A phenylalanine sits on a loop just beyond a helix, with leucines, isoleucines and alanines nearby and an acidic tail to one side. This is our site on a type II toxin-antitoxin HicA family toxin from Deinococcus.

The target sequence: MNRKAKLIAELLAFPTSMDFSDVQRVLEQHGFELRKVSGSHAIFTDGHLTLSIPTISGRVVKRTYLIQIAQALGLGGENE

Our starting nanobody: EVQLVESGGGLVQPGGSLRLSCAASGGTSRTYRMGWFRQAPGKEREFVAAISTRVGITAYADSVKGRFTISADNSKNTAYLQMNSLKPEDTAVYYCAKPNSRGGIDWGQGTLVTVSS

Folding the sequences together gives this model.
């Protein structure tokens, strides 16, 4: 399983949290760039969509935001 | 509002098999992403398996890989967990899970699986 597929599988597992570095990597693998960090929020964009991702001390992203990220990456959600 | 109803739990001997079902009803959402968790007495709820039928990817906890298989039938809004080679440590209440529009998880009421000789 390549690194991209491993990170997607981890995100699919409904994790309570993920390390910010792993979240950044999966977002970058899908065309997003970290534009800036504003307080506890990391701002990502792919040129069309902007994601403002709250973190805990810049290290951890909690489940509620991981679910939103998974939806933005096309894994499926409530309104599909 | 989505309601999740698990079924298929019961008492089985070690080495046996069970198939759990989770039917989603209510609301207008399709079942593209669903998962199973379990909770043994005195322990925290733990991840078992998840599927995204939209991208065709599954994930499993290490403790169940090779023994459990998750699948889904989107036409019935139903997910399944085929559990083979069951062990006493698989004894738990099994919950199905679906992401919701509020960034959380909708849980079913659970179905008890007991693996004992």
């Amino acid at each position: 399983m390549n690194r991209k597929a491993k990170l997607i599988a981890e995100l699919l597992a409904f994790p309570t949290s993920m390390d910010f570095s792993d979240v950044q990597r999966v977002l970058e693998q899908h065309g997003f760039e970290l534009r800036k960090v504003s307080g506890s929020h990391a701002i990502f964009t792919d040129g069309h969509l902007t994601l403002s991702i709250p973190t805990i001390s810049g290290r951890v992203v909690k489940r509620t935001y991981l679910i939103q990220i998974a939806q933005a990456l096309g894994l499926g959600g409530e309104n599909e | 509002e989505v309601q999740l109803v698990e079924s298929g739990g019961g008492l089985v001997q070690p080495g046996g098999s069970l198939r759990l079902s989770c039917a989603a009803s209510g609301g207008t959402s399709r079942t593209y992403r669903m998962g199973w968790f379990r909770q043994a007495p005195g322990k925290e709820r733990e991840f078992v398996a998840a599927i995204s039928t939209r991208v065709g990817i599954t994930a499993y906890a290490d403790s169940v890989k090779g023994r459990f298989t998750i699948s889904a039938d989107n036409s019935k809004n139903t997910a399944y967990l085929q559990m083979n080679s069951l062990k006493p440590e698989d004894t738990a209440v099994y919950y199905c899970a679906k992401p919701n529009s509020r960034g959380g998880i909708d849980w079913g009421q659970g179905t008890l699986v007991t693996v004992s000789s």

Every structure and binding outcome here comes from computation, and none is measured. Residues are numbered sequentially along each chain, without an antibody scheme.

That phenylalanine is target Phe14. Each trial edits the best nanobody so far, which we call the parent sequence.

## Trial 1: Three polar contacts

We begin with Ser29Arg/Arg33Lys/Ser52Val. In CDR1, Ser29 hydrogen-bonds to target Glu78, while Arg33 bonds to the target's Leu11 backbone and lies against Leu12 and Phe14. In CDR2, Ser52 touches target Leu12 and bonds to the Leu75 backbone.

Predicted affinity falls sharply, and the parent sequence stays. No reliable pose emerges to show why.

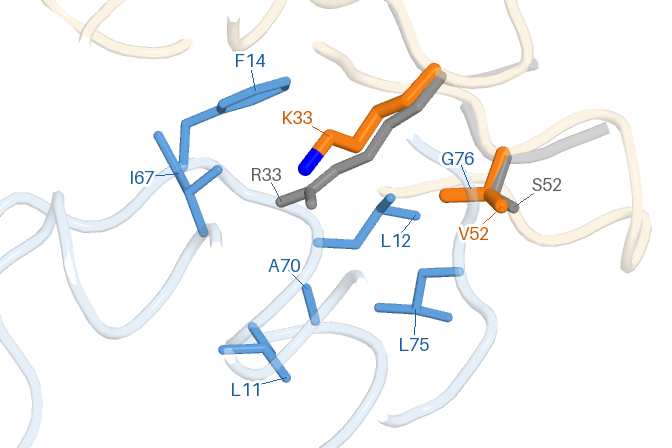
Arg33Lys/Ser52Val overlaid on the parent pose near target Leu12 and Phe14, with old side chains gray, new ones orange and target residues blue. Only one of the repeated predictions is pictured each time, with dashes for its possible hydrogen bonds; a bond that most other predictions lack is treated as absent in the text.

## Trial 2: A ring at 52

Arg30Ser/Ser52Phe replaces that same CDR2 serine and an arginine that grazes target Gly77 and Glu80.

Computed binding goes far down, with no dependable pose. Phenylalanine may be too bulky here.

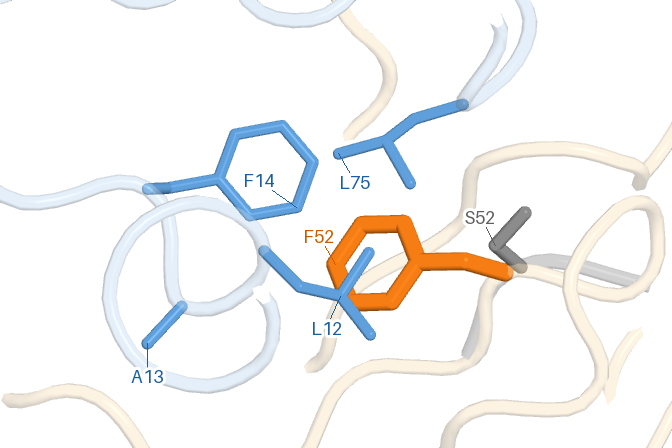
Ser52Phe overlaid near target Leu12 and Leu75.

## Trial 3: Three nonpolar contacts

Val55Glu/Ile57Tyr/Pro99Arg changes the residues resting on target Leu75, on Ile8 and Leu12, and on Phe14, respectively.

Predicted binding is greatly reduced and the placement uncertain. Two new charges plausibly suit this greasy surface poorly.

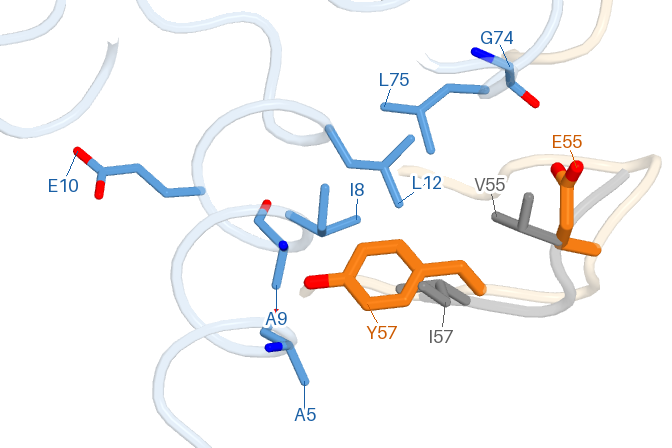
Val55Glu/Ile57Tyr overlaid near target Ile8, Leu12 and Leu75.

## Trial 4: An amide at 33

Ser29Leu/Arg33Asn/Thr53Ser alters the partners of target Glu78 and the Leu12–Phe14 patch, plus a threonine without steady contacts.

We get a steep fall in predicted affinity and no trustworthy pose. Asparagine may cover the patch poorly.

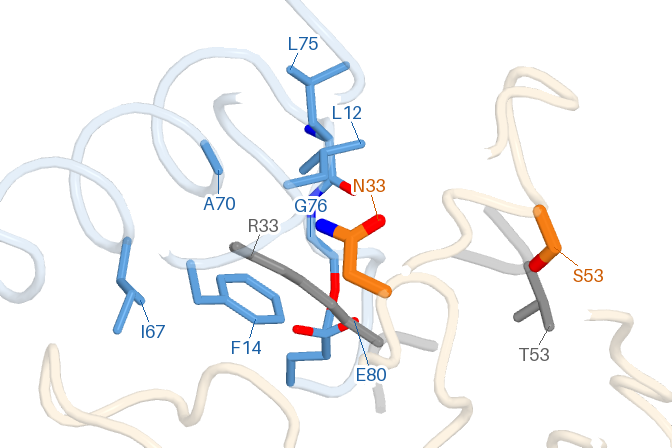
Arg33Asn/Thr53Ser near target Leu12 and Phe14.

## Trial 5: Branching in CDR1

Ser29Thr/Arg33Ile keeps a hydroxyl where serine meets target Glu78 and swaps the arginine over Leu12 and Phe14 for pure hydrocarbon.

Computed binding goes down heavily, leaving the pose unresolved. Greasiness alone at 33 may be insufficient.

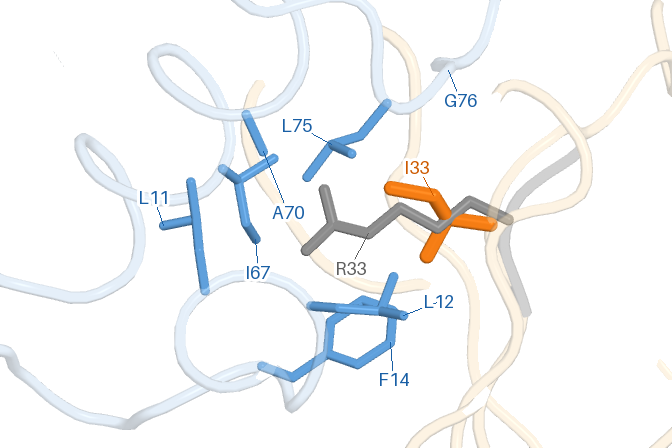
Arg33Ile overlaid near target Leu11, Leu12 and Phe14.

## Trial 6: A phenol at 33

Ser29Arg/Arg33Tyr/Val55Ile revisits both positions and enlarges the valine on target Leu75.

Predicted affinity rises, and this becomes the parent sequence. In a shifted pose, Tyr33 covers target Leu12 and Phe14, hydrogen-bonds to the Leu12 backbone and pairs backbones with Gly76. Ile55 reaches target Ile8 as well as Leu75, while Arg29 only brushes Glu78. Tyrosine probably suits this patch by offering both a flat face and a hydroxyl, though its contribution is not isolated.

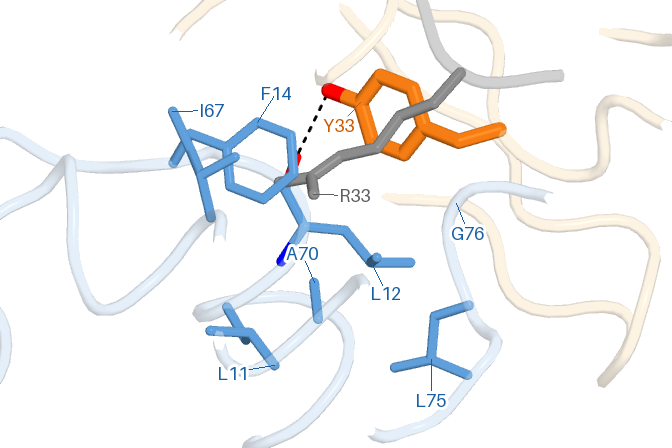
Arg33Tyr near target Leu12, Phe14 and Gly76.

## Trial 7: Two amides by the tail

Next comes Arg30Gln/Thr31Asn. Arg30 rests on target Glu78 and pairs backbones with it, while Thr31 skims Gly76 and Gly77.

Predicted binding is reduced. Gln30 merely grazes the tail, Asn31 finds no steady partner, and binder Tyr32 and Tyr33 lose their backbone bonds to target Gly76. New contacts with target Gln71 and Gly74 apparently do not compensate.

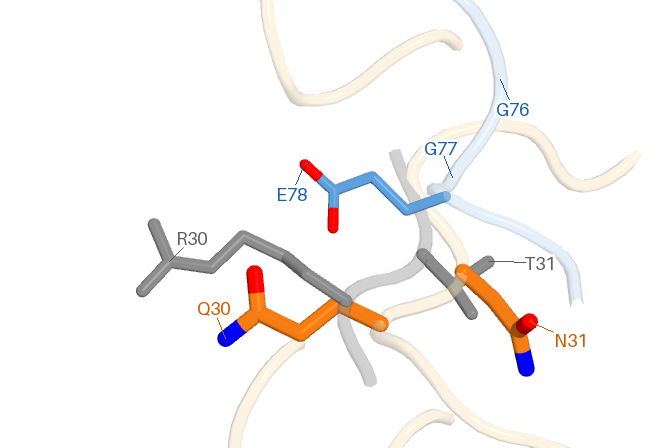
Arg30Gln/Thr31Asn near target Gly76, Gly77 and Glu78.

## Trial 8: Bulk in two loops

Ser52Ile/Gly103Phe replaces the serine bonded to the target's Leu75 backbone and a CDR3 glycine whose backbone bonds to target Thr64.

Computed binding goes up, and both edits carry forward. The pose shifts again: Ile52 meets target Leu12 and Leu73, Phe103 lies along target Ile67, Gln68 and Gln71, and binder Arg30 forms a salt bridge with target Glu78. Added nonpolar contact may outweigh the lost hydrogen bonds.

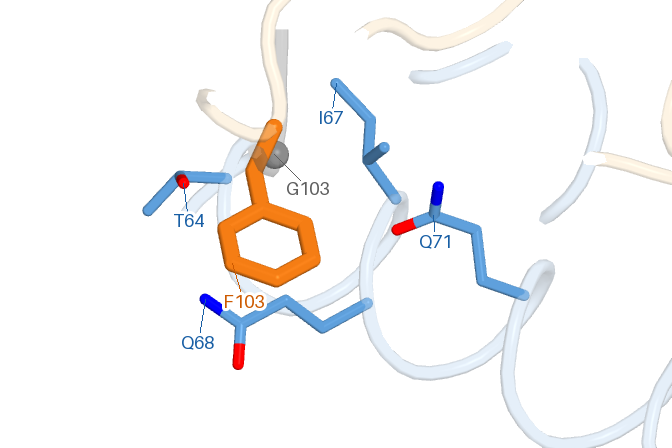
Gly103Phe near target Ile67, Gln68 and Gln71.

## Trial 9: Positions 32 and 55

Tyr32Arg/Ile55Val changes a ring on target Gly74 and Leu75 and an isoleucine on target Leu73.

Predicted binding is essentially unchanged, so we keep the parent sequence. Arg32 still meets target Gly74, Val55 just reaches Leu73, and binder Arg30 and Arg54 lose tail contacts, which may therefore matter little.

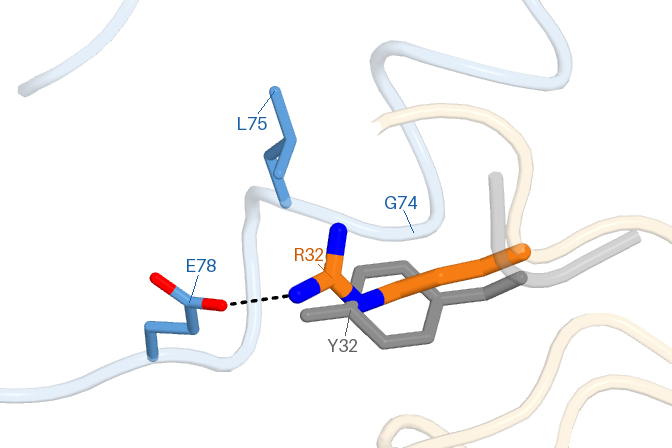
Tyr32Arg near target Gly74 and Leu75.

## Trial 10: Leucine at 33

Consider Arg30Ser/Tyr33Leu. Arg30 touches target Leu75 and pairs with Glu78, while Tyr33 holds target Leu12 and Phe14.

Predicted affinity falls a long way, without a credible pose. Leucine's lack of both ring and hydroxyl is one possible cause.

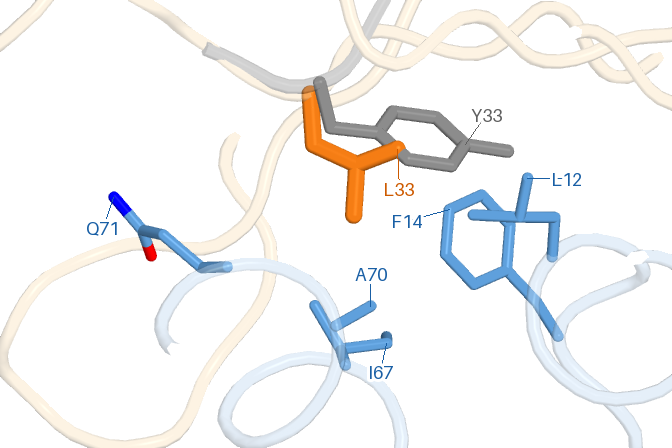
Tyr33Leu near target Leu12 and Phe14.

## Trial 11: Serine at 52

In Ile52Ser/Asn100His/Gly104Ser, the isoleucine sits against target Leu12 and Leu73, while the other two lightly touch target Gln71 and Ile67, respectively.

Computed binding goes down sharply, and the arrangement is uncertain. Serine may leave the leucines poorly covered.

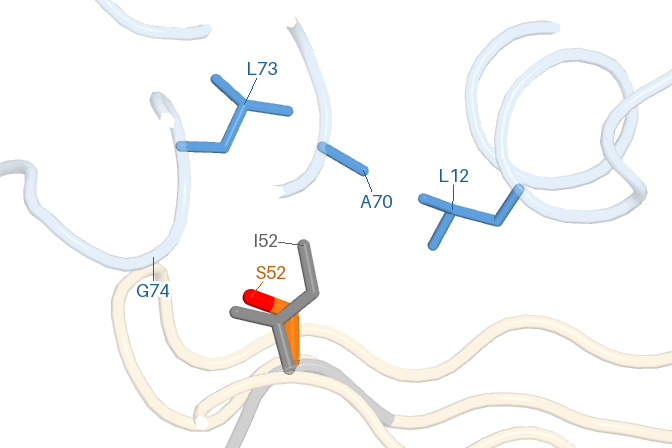
Ile52Ser overlaid near target Leu12 and Leu73.

## Trial 12: Three edits in CDR3

Asn100His/Phe103Gly/Gly104Ser repeats those two peripheral edits and removes the ring from target Ile67, Gln68 and Gln71.

Predicted binding is much reduced. Gly103 regains its backbone bond to target Thr64, while His100 and Ser104 make only glancing contacts. Binder Pro99 comes off target Phe14 and Ile67, which may explain the loss.

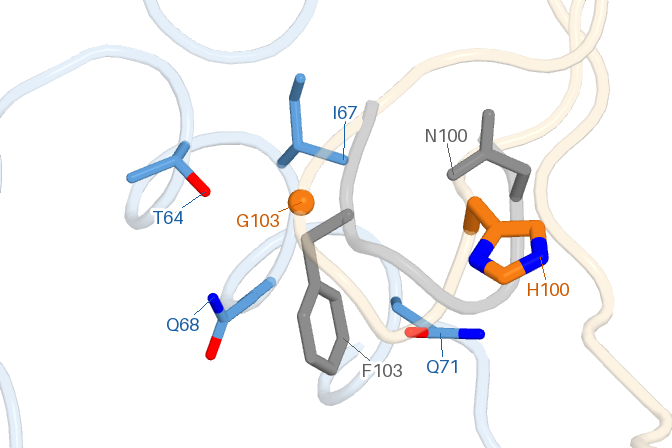
Asn100His/Phe103Gly near target Thr64, Ile67 and Gln71.

## Trial 13: Tyrosine at 99

Arg54Asn/Pro99Tyr edits that proline on target Phe14 and Ile67, along with an arginine that bonds to the target's Gly76 backbone and touches Glu78.

The fall in predicted affinity is large, and no pose is convincing. Proline's compact, rigid ring may help shape CDR3 against the target.

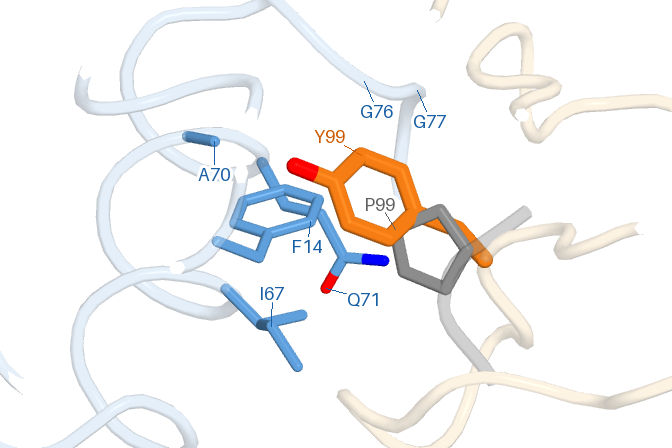
Pro99Tyr near target Phe14 and Ile67.

## Trial 14: Tryptophan at 33

Tyr33Trp/Arg54Tyr enlarges the ring on target Leu12 and Phe14 and replaces the arginine at the tail.

Computed binding goes far down, with no settled placement. Tryptophan may be unable to match tyrosine's fit and bonding geometry.

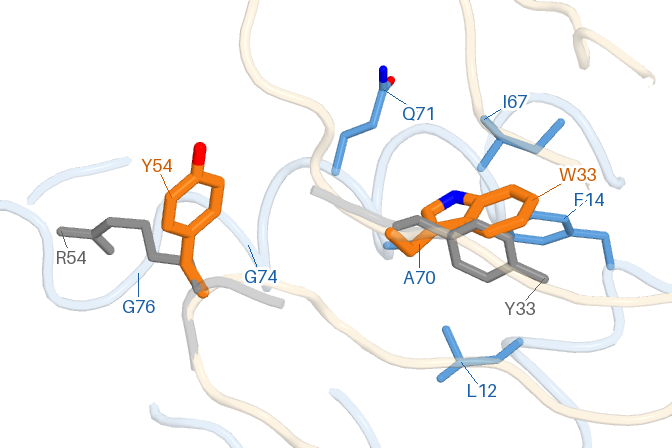
Tyr33Trp/Arg54Tyr overlaid near target Leu12, Phe14 and Gly76.

## Trial 15: Moving a hydroxyl

Tyr33Phe/Phe103Ser takes the hydroxyl from target Leu12's partner and replaces the ring on target Ile67, Gln68 and Gln71.

Predicted binding is strongly reduced. Phe33 touches target Leu12, Phe14 and Ala70 but lacks the backbone bond, while Ser103 hydrogen-bonds to target Gln68. The tyrosine hydroxyl probably matters, although helix packing and tail contacts are lost too.

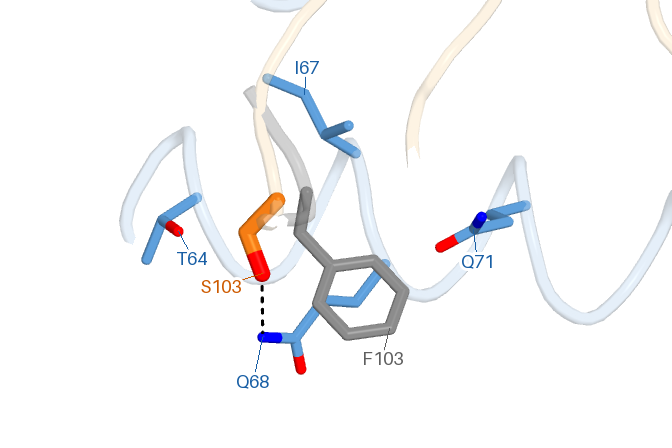
Phe103Ser near target Ile67 and Gln68.

## Trial 16: CDR1 with CDR3

Thr31Ile/Tyr33Asn/Phe103Gly replaces those same two rings and a threonine that brushes target Gln71.

Predicted affinity falls steeply, leaving no reliable contacts to inspect. Asparagine again seems a poor cover for target Leu12 and Phe14.

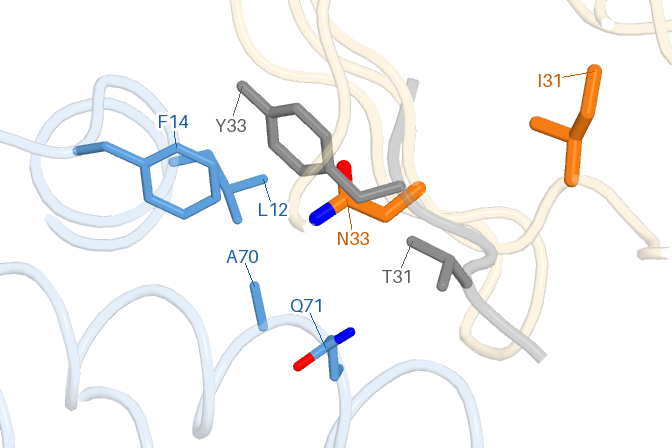
Thr31Ile/Tyr33Asn overlaid near target Leu12, Phe14 and Gln71.

## Trial 17: Two valines

Ile57Val/Ala59Val trims a residue skimming target Ile8, Leu12 and His30, and enlarges one lying against target Ala9 and Leu12.

Computed binding goes down substantially, and the pose is in doubt. A branched side chain at 59 may crowd the helix.

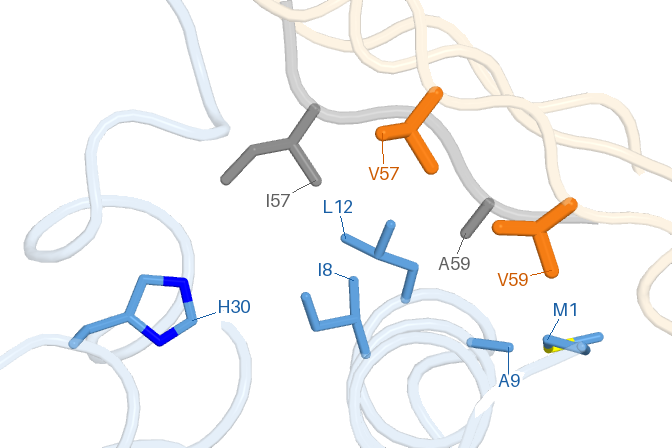
Ile57Val/Ala59Val near target Ile8, Ala9 and Leu12.

## Trial 18: Familiar edits recombined

Thr31Ile/Phe103Gly/Gly104Ser removes the ring on target Ile67, Gln68 and Gln71 and changes two residues that only graze that helix.

Predicted binding is improved, giving a new parent sequence. Ile31 has no steady contact, and Gly103 and Ser104 touch only lightly, so their own contacts do not explain the gain. Elsewhere, binder Tyr32 gains target Ala70 and Gln71, and binder Arg29 reaches target Glu80, suggesting an indirect effect. Trial 12 differs only at 31 and 100, so the same pair of CDR3 edits fares very differently in different company.

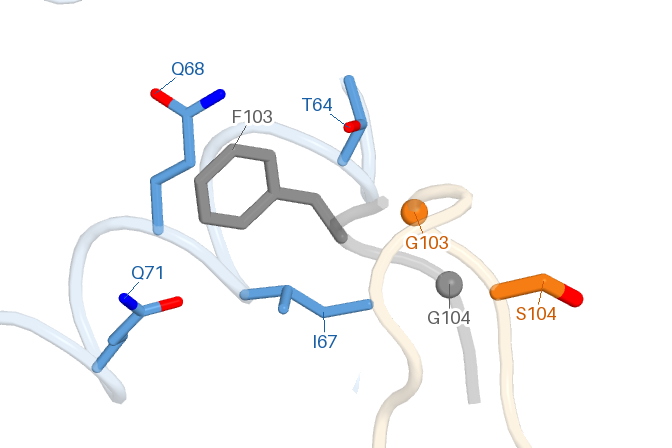
Phe103Gly/Gly104Ser near target Thr64 and Ile67.

## Trial 19: Tryptophan at 59

Arg29Asn/Ala59Trp/Ser104Met changes the arginine on target Glu80, the alanine against target Ile8 and Ala9, and the serine brushing target Ile67.

Predicted affinity falls greatly, with no dependable pose. As with valine, crowding at 59 is a plausible cause.

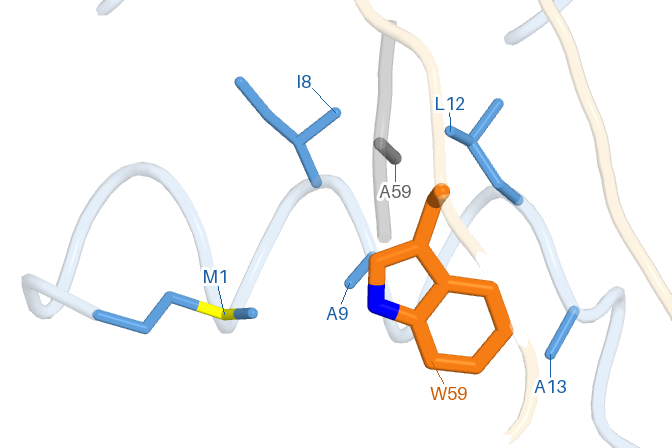
Ala59Trp near target Ile8 and Ala9.

## What this target wants

The best design comes from trial 18, with predicted binding far improved over the start. It carries Ser29Arg/Thr31Ile/Arg33Tyr/Ser52Ile/Val55Ile/Gly104Ser, and its interface is modelled with confidence.

Its sequence: EVQLVESGGGLVQPGGSLRLSCAASGGTRRIYYMGWFRQAPGKEREFVAAIITRIGITAYADSVKGRFTISADNSKNTAYLQMNSLKPEDTAVYYCAKPNSRGSIDWGQGTLVTVSS

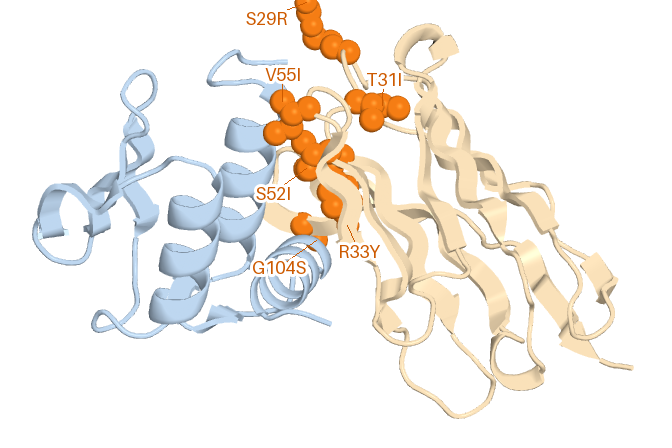
The final complex, with the target pale blue, the binder pale orange and side chains that differ from the start as orange spheres.

The predictions favor close coverage of target Leu12 and Phe14. Binder Tyr33 supplies a ring and a hydrogen bond to the target backbone, flanked by nonpolar Ile52, Pro99 and Ile105. Around this core, binder Ile55 meets target Leu73, Tyr32 spreads across target Ala70, Gln71, Gly74 and Leu75, and little Ala59 joins framework Phe37 and Phe47 against the target's first helix. Salt bridges to the tail appear optional, and position 103 takes phenylalanine or glycine depending on the accompanying edits.

The predictions disfavor replacing Tyr33, even with another aromatic, exchanging Pro99, enlarging Ala59 or returning Ile52 to serine. Because every trial combines edits, each of these preferences remains an inference.